The target was a WYL domain-containing protein from the Parcubacteria group.

Target sequence: MSKCKYKNMNYTTLETIKKAGRSRIILRIIYTEKDGVNEGWRHIEPYSLSGDGNNYALFAWDIEKGGIRRFTLSRIDDVELTAKTFIPRYPVEIL

Starting nanobody, numbered sequentially along the chain: QVQLQESGGGLVQPGGSLRLSCAASGRISSLKWGGWFRQAPGKGREFVASILRTIPFEDYTDSVKGRFTISRDNAKNTMYLQMNNLKPEDTATYYCARSKKFLLGGDYSKFEHWGQGTQVTVSS

The predicted pose of the binder on its target:
Amino acid sequence: MSKCKYKNMNYTTLETIKKAGRSRIILRIIYTEKDGVNEGWRHIEPYSLSGDGNNYALFAWDIEKGGIRRFTLSRIDDVELTAKTFIPRYPVEIL
Amino acid sequence: QVQLQESGGGLVQPGGSLRLSCAASGRISSLKWGGWFRQAPGKGREFVASILRTIPFEDYTDSVKGRFTISRDNAKNTMYLQMNNLKPEDTATYYCARSKKFLLGGDYSKFEHWGQGTQVTVSS
């Protein structure tokens, strides 16, 4: 219910990610792994977003773990813009 | 028009190594994804490895992890597959491909450009 309200007001998950990519804003996310593991909030630098229809993947630098990881958008439980920006390590291809 | 050409296939003994190359002609700047696929006689084409053009992300099918390495040289519009510790079950025609979009699970039906293939044969 709150996700539908959130989407109707300002941003969807996809639009939040696109904003962060264009403005080089660090995101924080809650992500559930395929095996069900969820490690709480973690911070990412978004670099590439690819997919079609309802099947998107975000490729981002996971700040806590140190590396590019693939985040399936359907398994992102929550996403928020932070107040911090990043200096890109790689070209940002999110438009 | 983008064209892809594989090279580097051949006959090798088990435990040996080969390096495949895939040279692209034409503009590939919008093709975010590169990949290698293989097809053994009597089998369907299967995913081997994929790479993003501009960020360090690589993915592999389980049977080649630790033995194969995909890489790229963007200045030469070329991607590579280094194949080490080759086994008879690696025998196949190897194809390179590139695409604007990546779909989860290595869905090759969405790859837009394909090479003609290069034969790799691993036998004693």
């Amino acid at each position: 219910m709150s996700k539908c309200k959130y989407k109707n007001m300002n941003y969807t998950t996809l639009e939040t990610i696109k904003k962060a990519g264009r403005s080089r804003i660090i995101l924080r996310i809650i992500y559930t792994e395929k095996d069900g593991v969820n490690e709480g909030w973690r911070h990412i630098e978004p670099y590439s977003l690819s997919g079609d229809g309802n099947n998107y993947a975000l490729f981002a630098w996971d700040i806590e773990k140190g590396g590019i990881r693939r985040f399936t958008l359907s398994r992102i439980d929550d996403v928020e813009l932070t107040a911090k920006t990043f200096i890109p390590r790689y070209p940002v291809e999110i438009l | 028009q983008v064209q892809l050409q594989e090279s580097g296939g051949g006959l090798v003994q088990p435990g040996g190594s080969l390096r495949l190359s895939c040279a692209a002609s034409g503009r590939i700047s919008s093709l975010k994804w590169g990949g290698w696929f293989r097809q053994a006689p009597g089998k369907g084409r299967e995913f081997v490895a994929s790479i993003l053009r501009t960020i360090p992300f690589e993915d592999y099918t389980d049977s080649v992890k630790g033995r194969f390495t995909i890489s790229r040289d963007n200045a030469k519009n070329t991607m590579y597959l280094q194949m080490n510790n080759l086994k008879p079950e690696d025998t196949a025609t190897y194809y390179c491909a590139r695409s604007k979009k990546f779909l989860l699970g290595g869905d090759y039906s969405k790859f837009e450009h394909w090479g003609q293939g290069t034969q790799v044969t691993v036998s004693s």

All structures and effects on binding described here were computed predictions rather than measurements.

## Round 1: I55L and P56Y

I55L and P56Y altered neighbouring residues in the binder's CDR2. Ile55 had lain against target Tyr47, Ile68 and Tyr90, and Pro56 against the latter two. The pair was predicted to be a large loss for binding. The variant could not be placed reliably on the target, leaving no contacts to interpret, and the starting design remained the template.

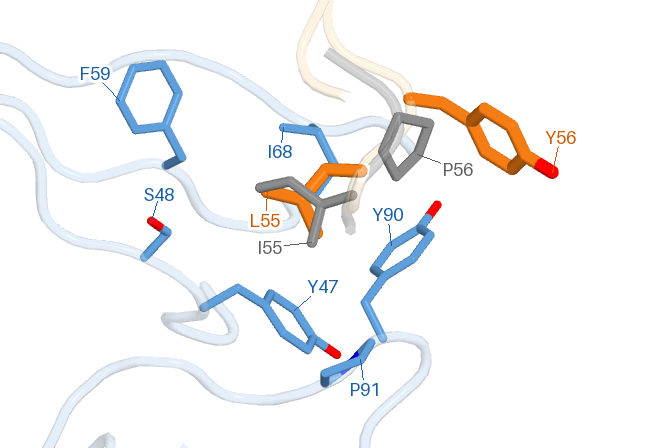
I55L and P56Y near target Tyr47, Ile68 and Tyr90, with old side chains in gray, new ones in orange and target residues in blue. The close-ups each come from a single predicted structure, whose polar contacts are dashed; the text follows the consensus of the predictions, so the two can differ.

## Round 2: I55L and F102Y

I55L was next paired with F102Y in CDR3, where Phe102 had hydrogen-bonded to target Ser50 through its backbone. With these mutations on the binder, predicted binding was up relative to the template. Leu55 kept the isoleucine's partners, while Tyr102 retained the backbone bond, met target Phe59 and Arg70, and hydrogen-bonded to the arginine. These additions may explain the gain, although neither mutation was tested alone. Both were carried forward.

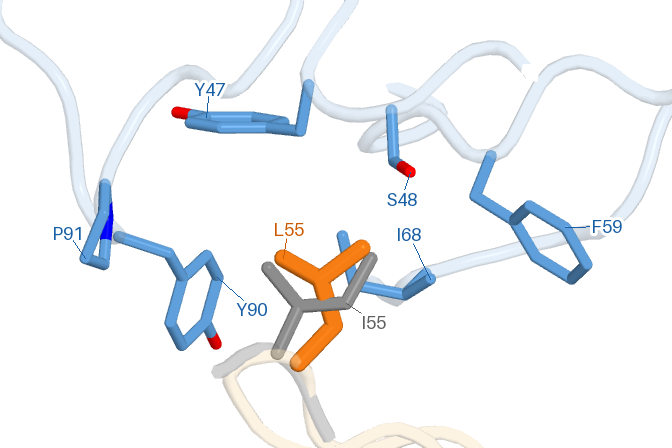
I55L beside target Tyr47, Ile68 and Tyr90.

## Round 3: L52F

L52F enlarged a CDR2 leucine that had rested on target Phe59. The resulting binder was a weaker predicted hit than the template and was set aside. Phe52 touched target Ser48 as well as Phe59, and binder Lys32 gained a hydrogen bond to that serine, so the contacts did not explain the decline.

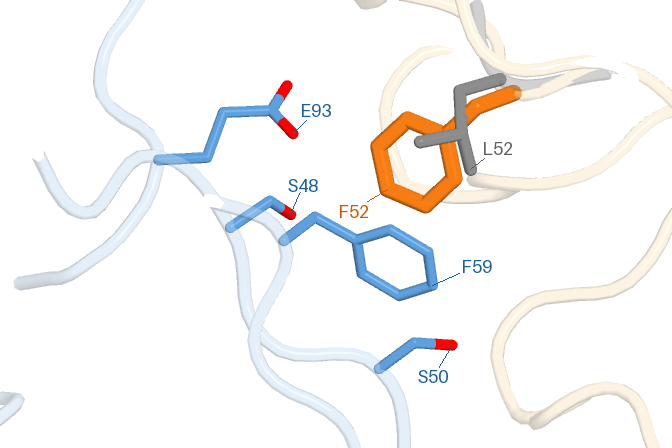
L52F with target Ser48, Ser50 and Phe59.

## Round 4: L52F and T54L

L52F was combined with T54L in CDR2, where Thr54 had contacted target Pro91 and Glu93 and hydrogen-bonded to the glutamate. Once both were made, the binder was expected to grip the target more loosely than the template did. Phe52 touched only target Ser48, Leu54 met target Glu93 without a hydrogen bond, and binder Tyr102 settled against target Ser50. Losing the threonine hydroxyl may have contributed, but L52F had been unfavourable by itself. The template was unchanged.

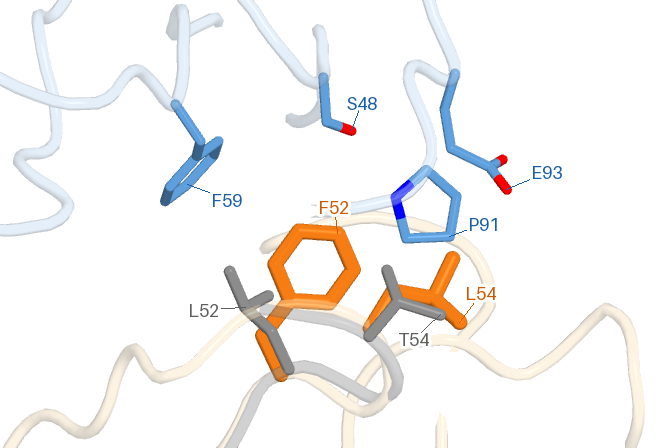
T54L and L52F with target Ser48, Phe59, Pro91 and Glu93.

## Round 5: L52F and L104E

L52F was paired with L104E, which put an acid in place of a CDR3 leucine lying against target Asn55, Tyr56 and Ala57. Carrying both, the nanobody was predicted to be a stronger binder than the template. Glu104 formed a salt bridge with target Arg70, Phe52 contacted target Ser48, Ser50 and Phe59, and binder Lys32 again bonded to target Ser48. Since L52F alone had been detrimental, the gain probably came from L104E and its new charge pairing. Both mutations entered the template.

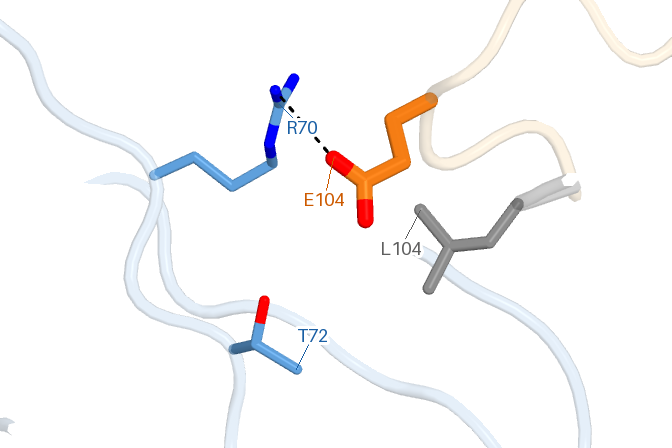
L104E near target Arg70 and Thr72, with the previous binder superimposed on the new pose.

## Round 6: F57L and K110R

F57L shrank a CDR2 residue that had spanned target Phe59, Ile68, Arg69 and Arg70, and K110R replaced a CDR3 lysine salt-bridged to target Asp52. With these in place, computed binding fell, and neither was kept. Arg110 preserved the bridge, whereas Leu57 no longer reached either target arginine. The missing ring was the likelier cause, apparently outweighing new contacts by binder Thr54, Lys100 and Leu103.

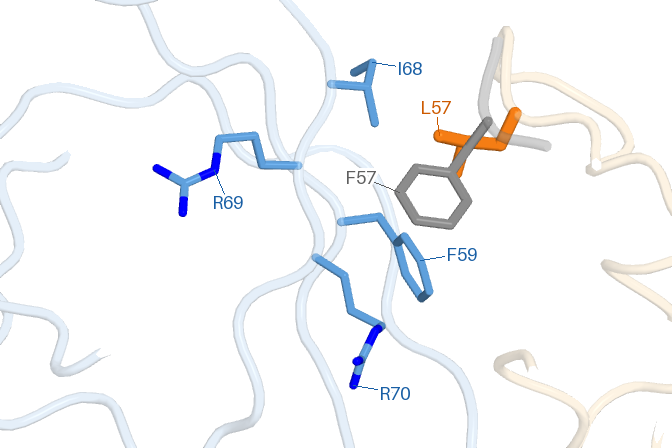
F57L with target Phe59, Ile68, Arg69 and Arg70.

## Round 7: W33D and E104D

W33D replaced a CDR1 tryptophan that had hydrogen-bonded to target Ser50 and leaned on target Phe59, while E104D shortened the acid paired with target Arg70. In the prediction, this amounted to a large loss for binding, and the template stood. No dependable binding mode emerged. Removal of the aromatic surface and the shorter reach of Asp104 were both plausible causes and could not be separated.

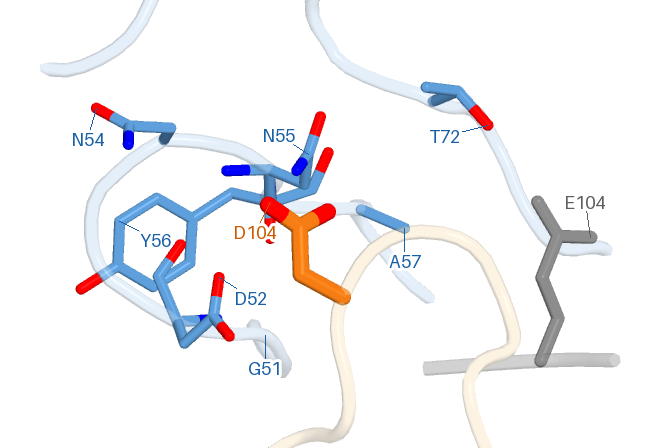
E104D near target Asp52, Asn55 and Ala57, with the variant superimposed on the template's pose.

## Round 8: T54E and L55F

T54E and L55F changed adjacent CDR2 residues. Thr54 had hydrogen-bonded to target Glu93, and Leu55 had sat among target Tyr47, Phe59, Ile68 and Tyr90. With this pair on the binder, predicted binding was sharply down from the template, and the variant was dropped. Its position on the target was uncertain, so repulsion between binder Glu54 and target Glu93, or crowding by the new ring, remained conjecture.

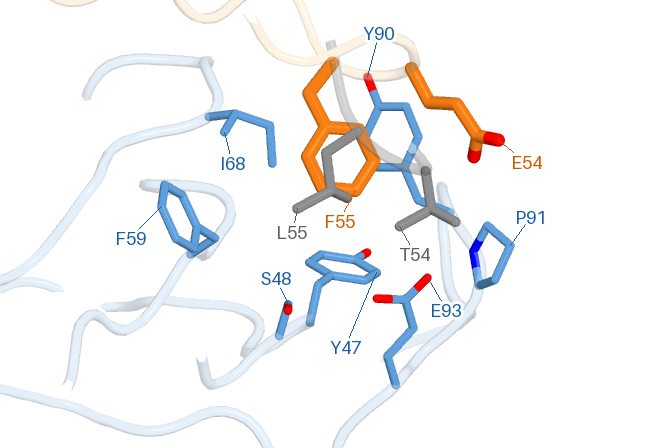
L55F and T54E with target Tyr47, Ile68, Tyr90 and Glu93.

## Round 9: L55F and E104N

L55F, at the same hydrophobic patch, was combined with E104N, which neutralised the binder residue bridged to target Arg70. This binder was a far weaker predicted hit than the template and was not retained. Phe55 added a contact with target Ser48, but Asn104 only grazed target Arg70. Binder Lys32 and Trp33 lost their hydrogen bonds to target Ser48, Leu49 and Ser50, although the lysine gained a salt bridge to target Glu93. Both the missing charge and a shift caused by the bulkier ring may have mattered.

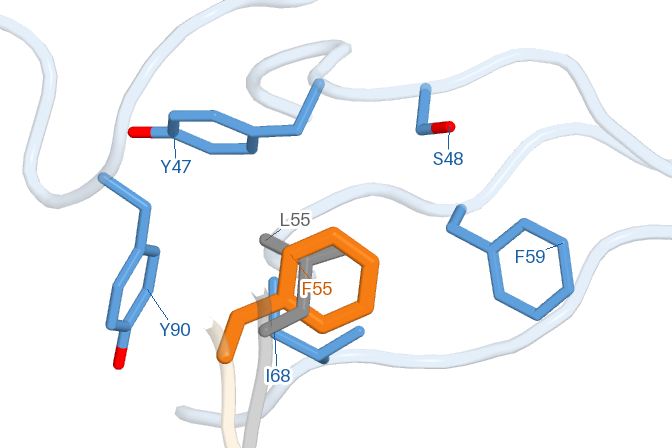
L55F among target Tyr47, Ser48, Phe59, Ile68 and Tyr90.

## Round 10: K101E

K101E reversed the charge of a CDR3 residue that had lain against target Asp52. Once it was made, the binder was expected to hold the target more tightly than the template did. Glu101 hydrogen-bonded to target Ser50 and the backbone of target Gly51. Binder Tyr102 gained a main-chain hydrogen bond with that glycine, and binder Trp33 and Leu103 drew against the serine and glycine, respectively.

A closer fit along this strand seemed to outweigh the loss of the links from binder Lys32, Leu55 and Lys110 to target Ser48 (a hydrogen bond), Phe59 (a nonpolar contact) and Asp52 (a salt bridge). K101E joined the template.

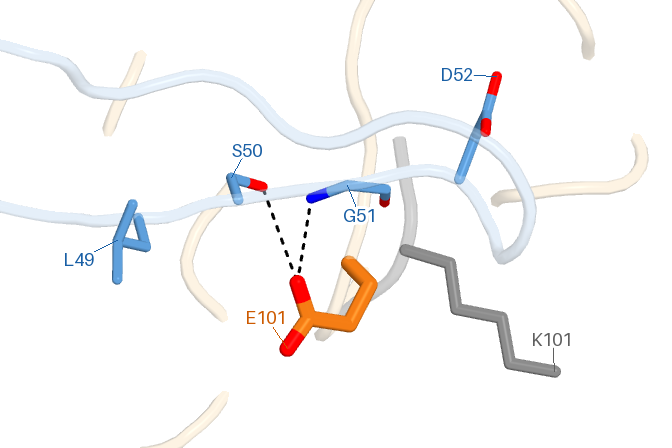
K101E beside target Leu49, Ser50, Gly51 and Asp52.

## Round 11: L55E and Y102Q

L55E and Y102Q introduced polar side chains where binder Leu55 had contacted target Tyr47, Ile68 and Tyr90 and where the Tyr102 backbone had bonded to target Ser50 and Gly51. Carrying them, the nanobody was predicted to be a much weaker binder than the template, and both were discarded. The complex could not be modelled with confidence. Placing a charge against a hydrophobic patch was probably costly, though the glutamine may also have contributed.

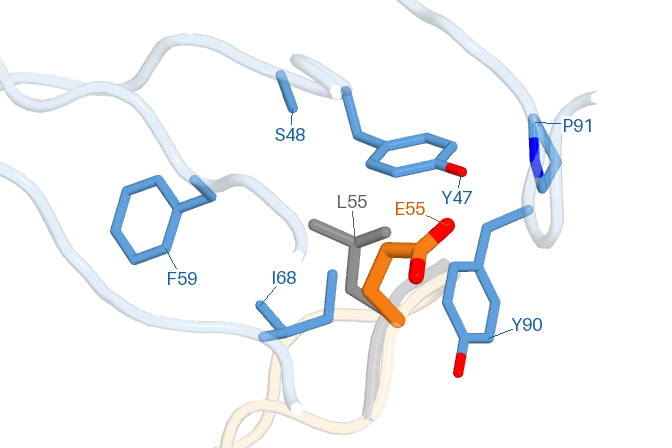
L55E near target Tyr47, Ile68 and Tyr90, with the variant overlaid on the template's pose.

## Round 12: T54L and Y102W

T54L removed the hydroxyl bonded to target Glu93, and Y102W enlarged the residue whose backbone engaged target Ser50 and Gly51. With both in place, modelled binding fell steeply, and the template was retained. Leu54 still touched target Pro91 and Glu93 but made no hydrogen bond. Trp102 reached target Ala57, Phe59 and Arg70 but gave up the bond to Gly51, and binder Trp33, Phe57 and Leu103 also shed contacts. Added nonpolar surface apparently did not make up for these losses.

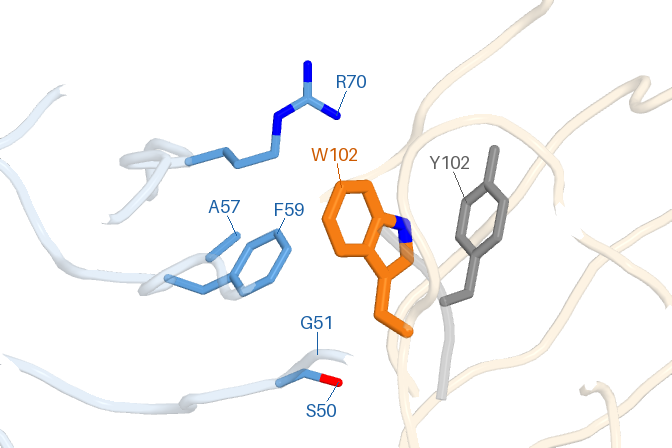
Y102W with target Ser50, Gly51, Ala57, Phe59 and Arg70.

## Round 13: Y102W

Y102W was then made alone, at the tyrosine bonded to target Ser50 and Gly51. As predicted by the model, it was a loss for binding, and it was not adopted. Trp102 kept only the backbone bond to the serine, and binder Phe57 lost touch with target Arg69. The larger ring may have kept the loop from lying closely along the target strand.

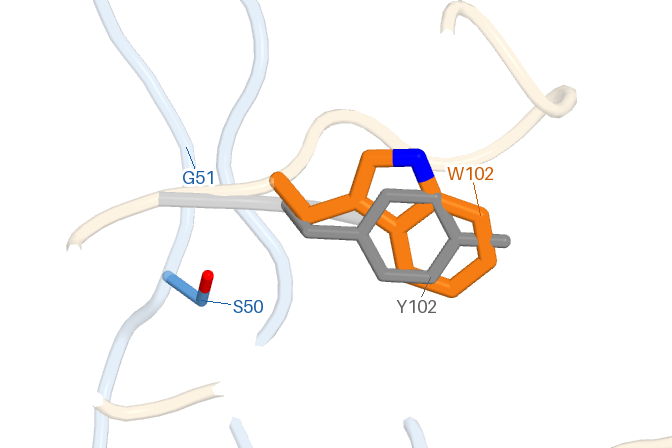
Y102W beside target Ser50 and Gly51.

## Round 14: T54L

T54L was also made alone, replacing the threonine that touched target Pro91 and hydrogen-bonded to target Glu93. With it on the binder, predicted binding was far below that of the template, which stayed in place. Leu54 contacted only the proline, and binder Leu103 parted from target Gly51. This suggested that the hydroxyl's bond was important, and that T54L could account for much of the loss in round 12.

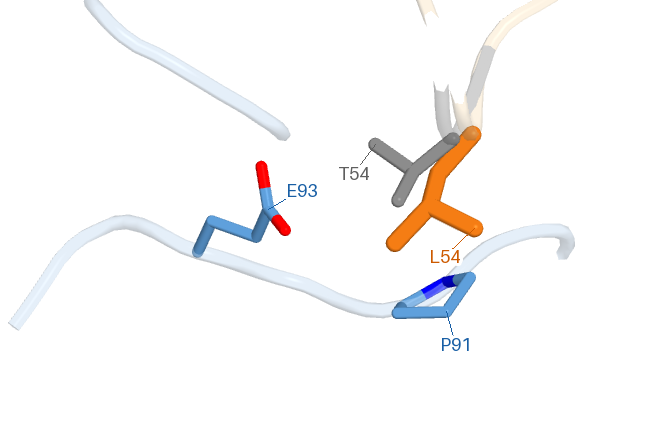
T54L with target Pro91 and Glu93.

## Round 15: F57L and L103F

F57L, at the ring spanning target Phe59 and Ile68 through Arg70, was paired with L103F in CDR3. Leu103 had nestled among target Gly51, Asp52, Asn55, Ala57 and Arg70, with a backbone bond to the last. The variant was a much weaker predicted hit than the template and was rejected.

Leu57 again fell short of the target arginines, and Phe103 made no consistent contact. Binder Asp59 lost its salt bridge to target Arg70, and binder Trp33 and Glu101 lost contacts with target Ser50, although binder Lys32 regained its bond to target Ser48. The decline exceeded that of round 6, hinting that phenylalanine fitted poorly at position 103, but the backgrounds differed.

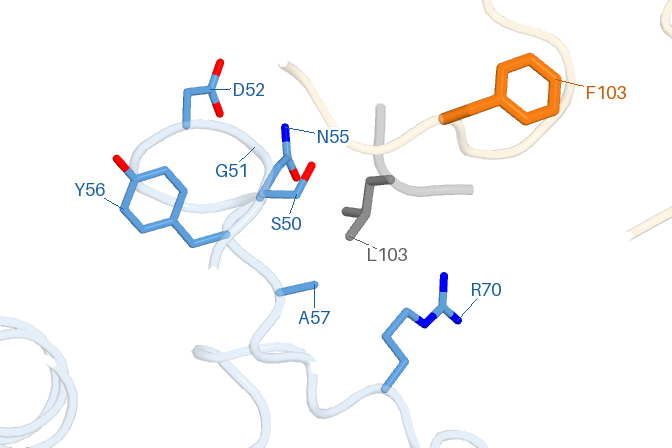
L103F near target Gly51, Asp52, Asn55, Ala57 and Arg70.

## Round 16: K110H

K110H replaced the CDR3 lysine that lay against target Asp52 and hydrogen-bonded to its backbone. After this mutation, the binder was expected to grip far more loosely than the template, so the lysine was kept. His110 scarcely reached the aspartate, and binder Tyr102 and Leu103 both lost their contacts with target Gly51. A shorter, mostly neutral side chain probably could not anchor this part of the loop.

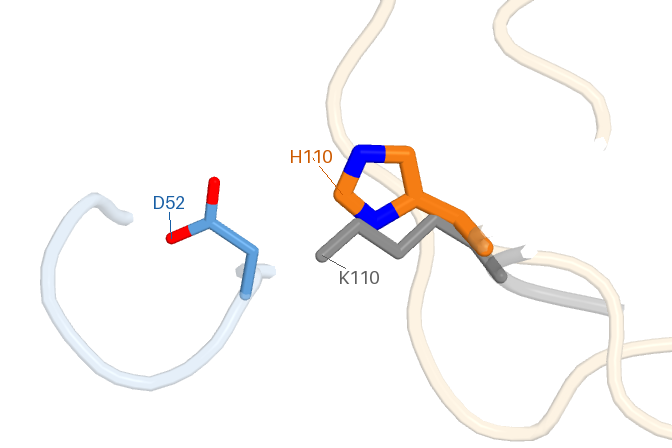
K110H beside target Asp52.

## Round 17: F57M

F57M put a flexible side chain in place of the CDR2 ring covering target Phe59, Ile68, Arg69 and Arg70. Carrying it, the nanobody was predicted to be a far weaker binder than the template, and it was not taken forward. Met57, like leucine, missed both target arginines. Binder Leu55 gained contact with target Phe59, but binder Asp59 lost its bridge to target Arg70 and binder Leu103 left target Gly51. A flat aromatic face may be needed to support Arg70 in this arrangement.

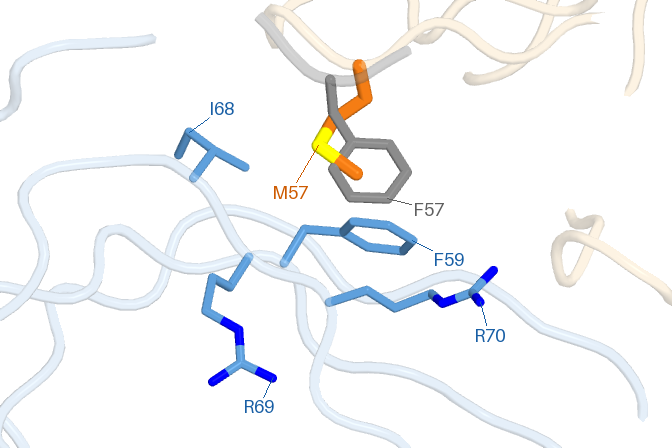
F57M with target Phe59, Ile68, Arg69 and Arg70.

## Final design and target preferences

The best design was the template from round 10, carrying L52F, I55L, K101E, F102Y and L104E. It was predicted to bind far better than the starting nanobody, with a confidently modelled interface.

Final sequence: QVQLQESGGGLVQPGGSLRLSCAASGRISSLKWGGWFRQAPGKGREFVASIFRTLPFEDYTDSVKGRFTISRDNAKNTMYLQMNNLKPEDTATYYCARSKEYLEGGDYSKFEHWGQGTQVTVSS

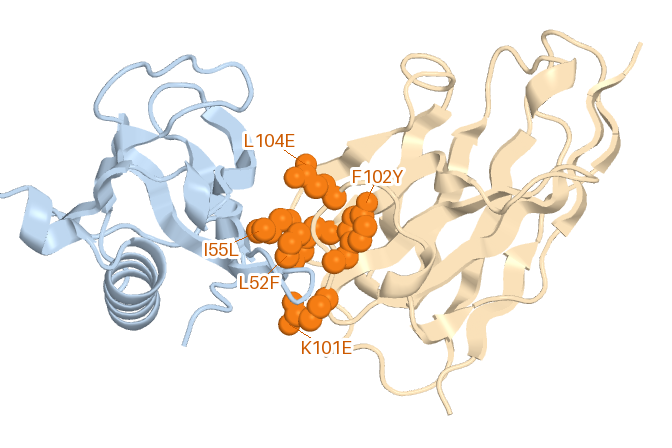
The final complex, with the target in pale blue, the binder in pale orange and side chains that differ from the start as orange spheres.

The predictions favoured a binder that covered the target's hydrophobic surface with CDR1 and CDR2. Binder Leu55 and Pro56 lay on target Ile68 and Tyr90, binder Trp33 lay on target Phe59, and an aromatic ring at position 57 extended this cover to target Arg69 and Arg70. Binder Phe52 was carried along without evidence of a benefit of its own.

Around that surface, the predictions favoured matched polar groups: a hydroxyl at position 54 for target Glu93, glutamate at 104 for target Arg70, and a long basic side chain at 110 for target Asp52. Binder Arg53 and Asp59 supplied further salt bridges but were never varied. CDR3 did best lying along target Ser50 and Gly51, with a hydrogen-bond acceptor at 101, tyrosine at 102 and leucine at 103.

Single mutations argued against leucine at 54, methionine at 57, tryptophan at 102 and histidine at 110. Paired mutations argued, less directly, against a charge or ring at 55, leucine at 57, a shorter or neutral residue at 104, and the replacements tried at 33, 56 and 103. Added bulk was generally disfavoured when it came at the expense of existing hydrogen bonds or salt bridges.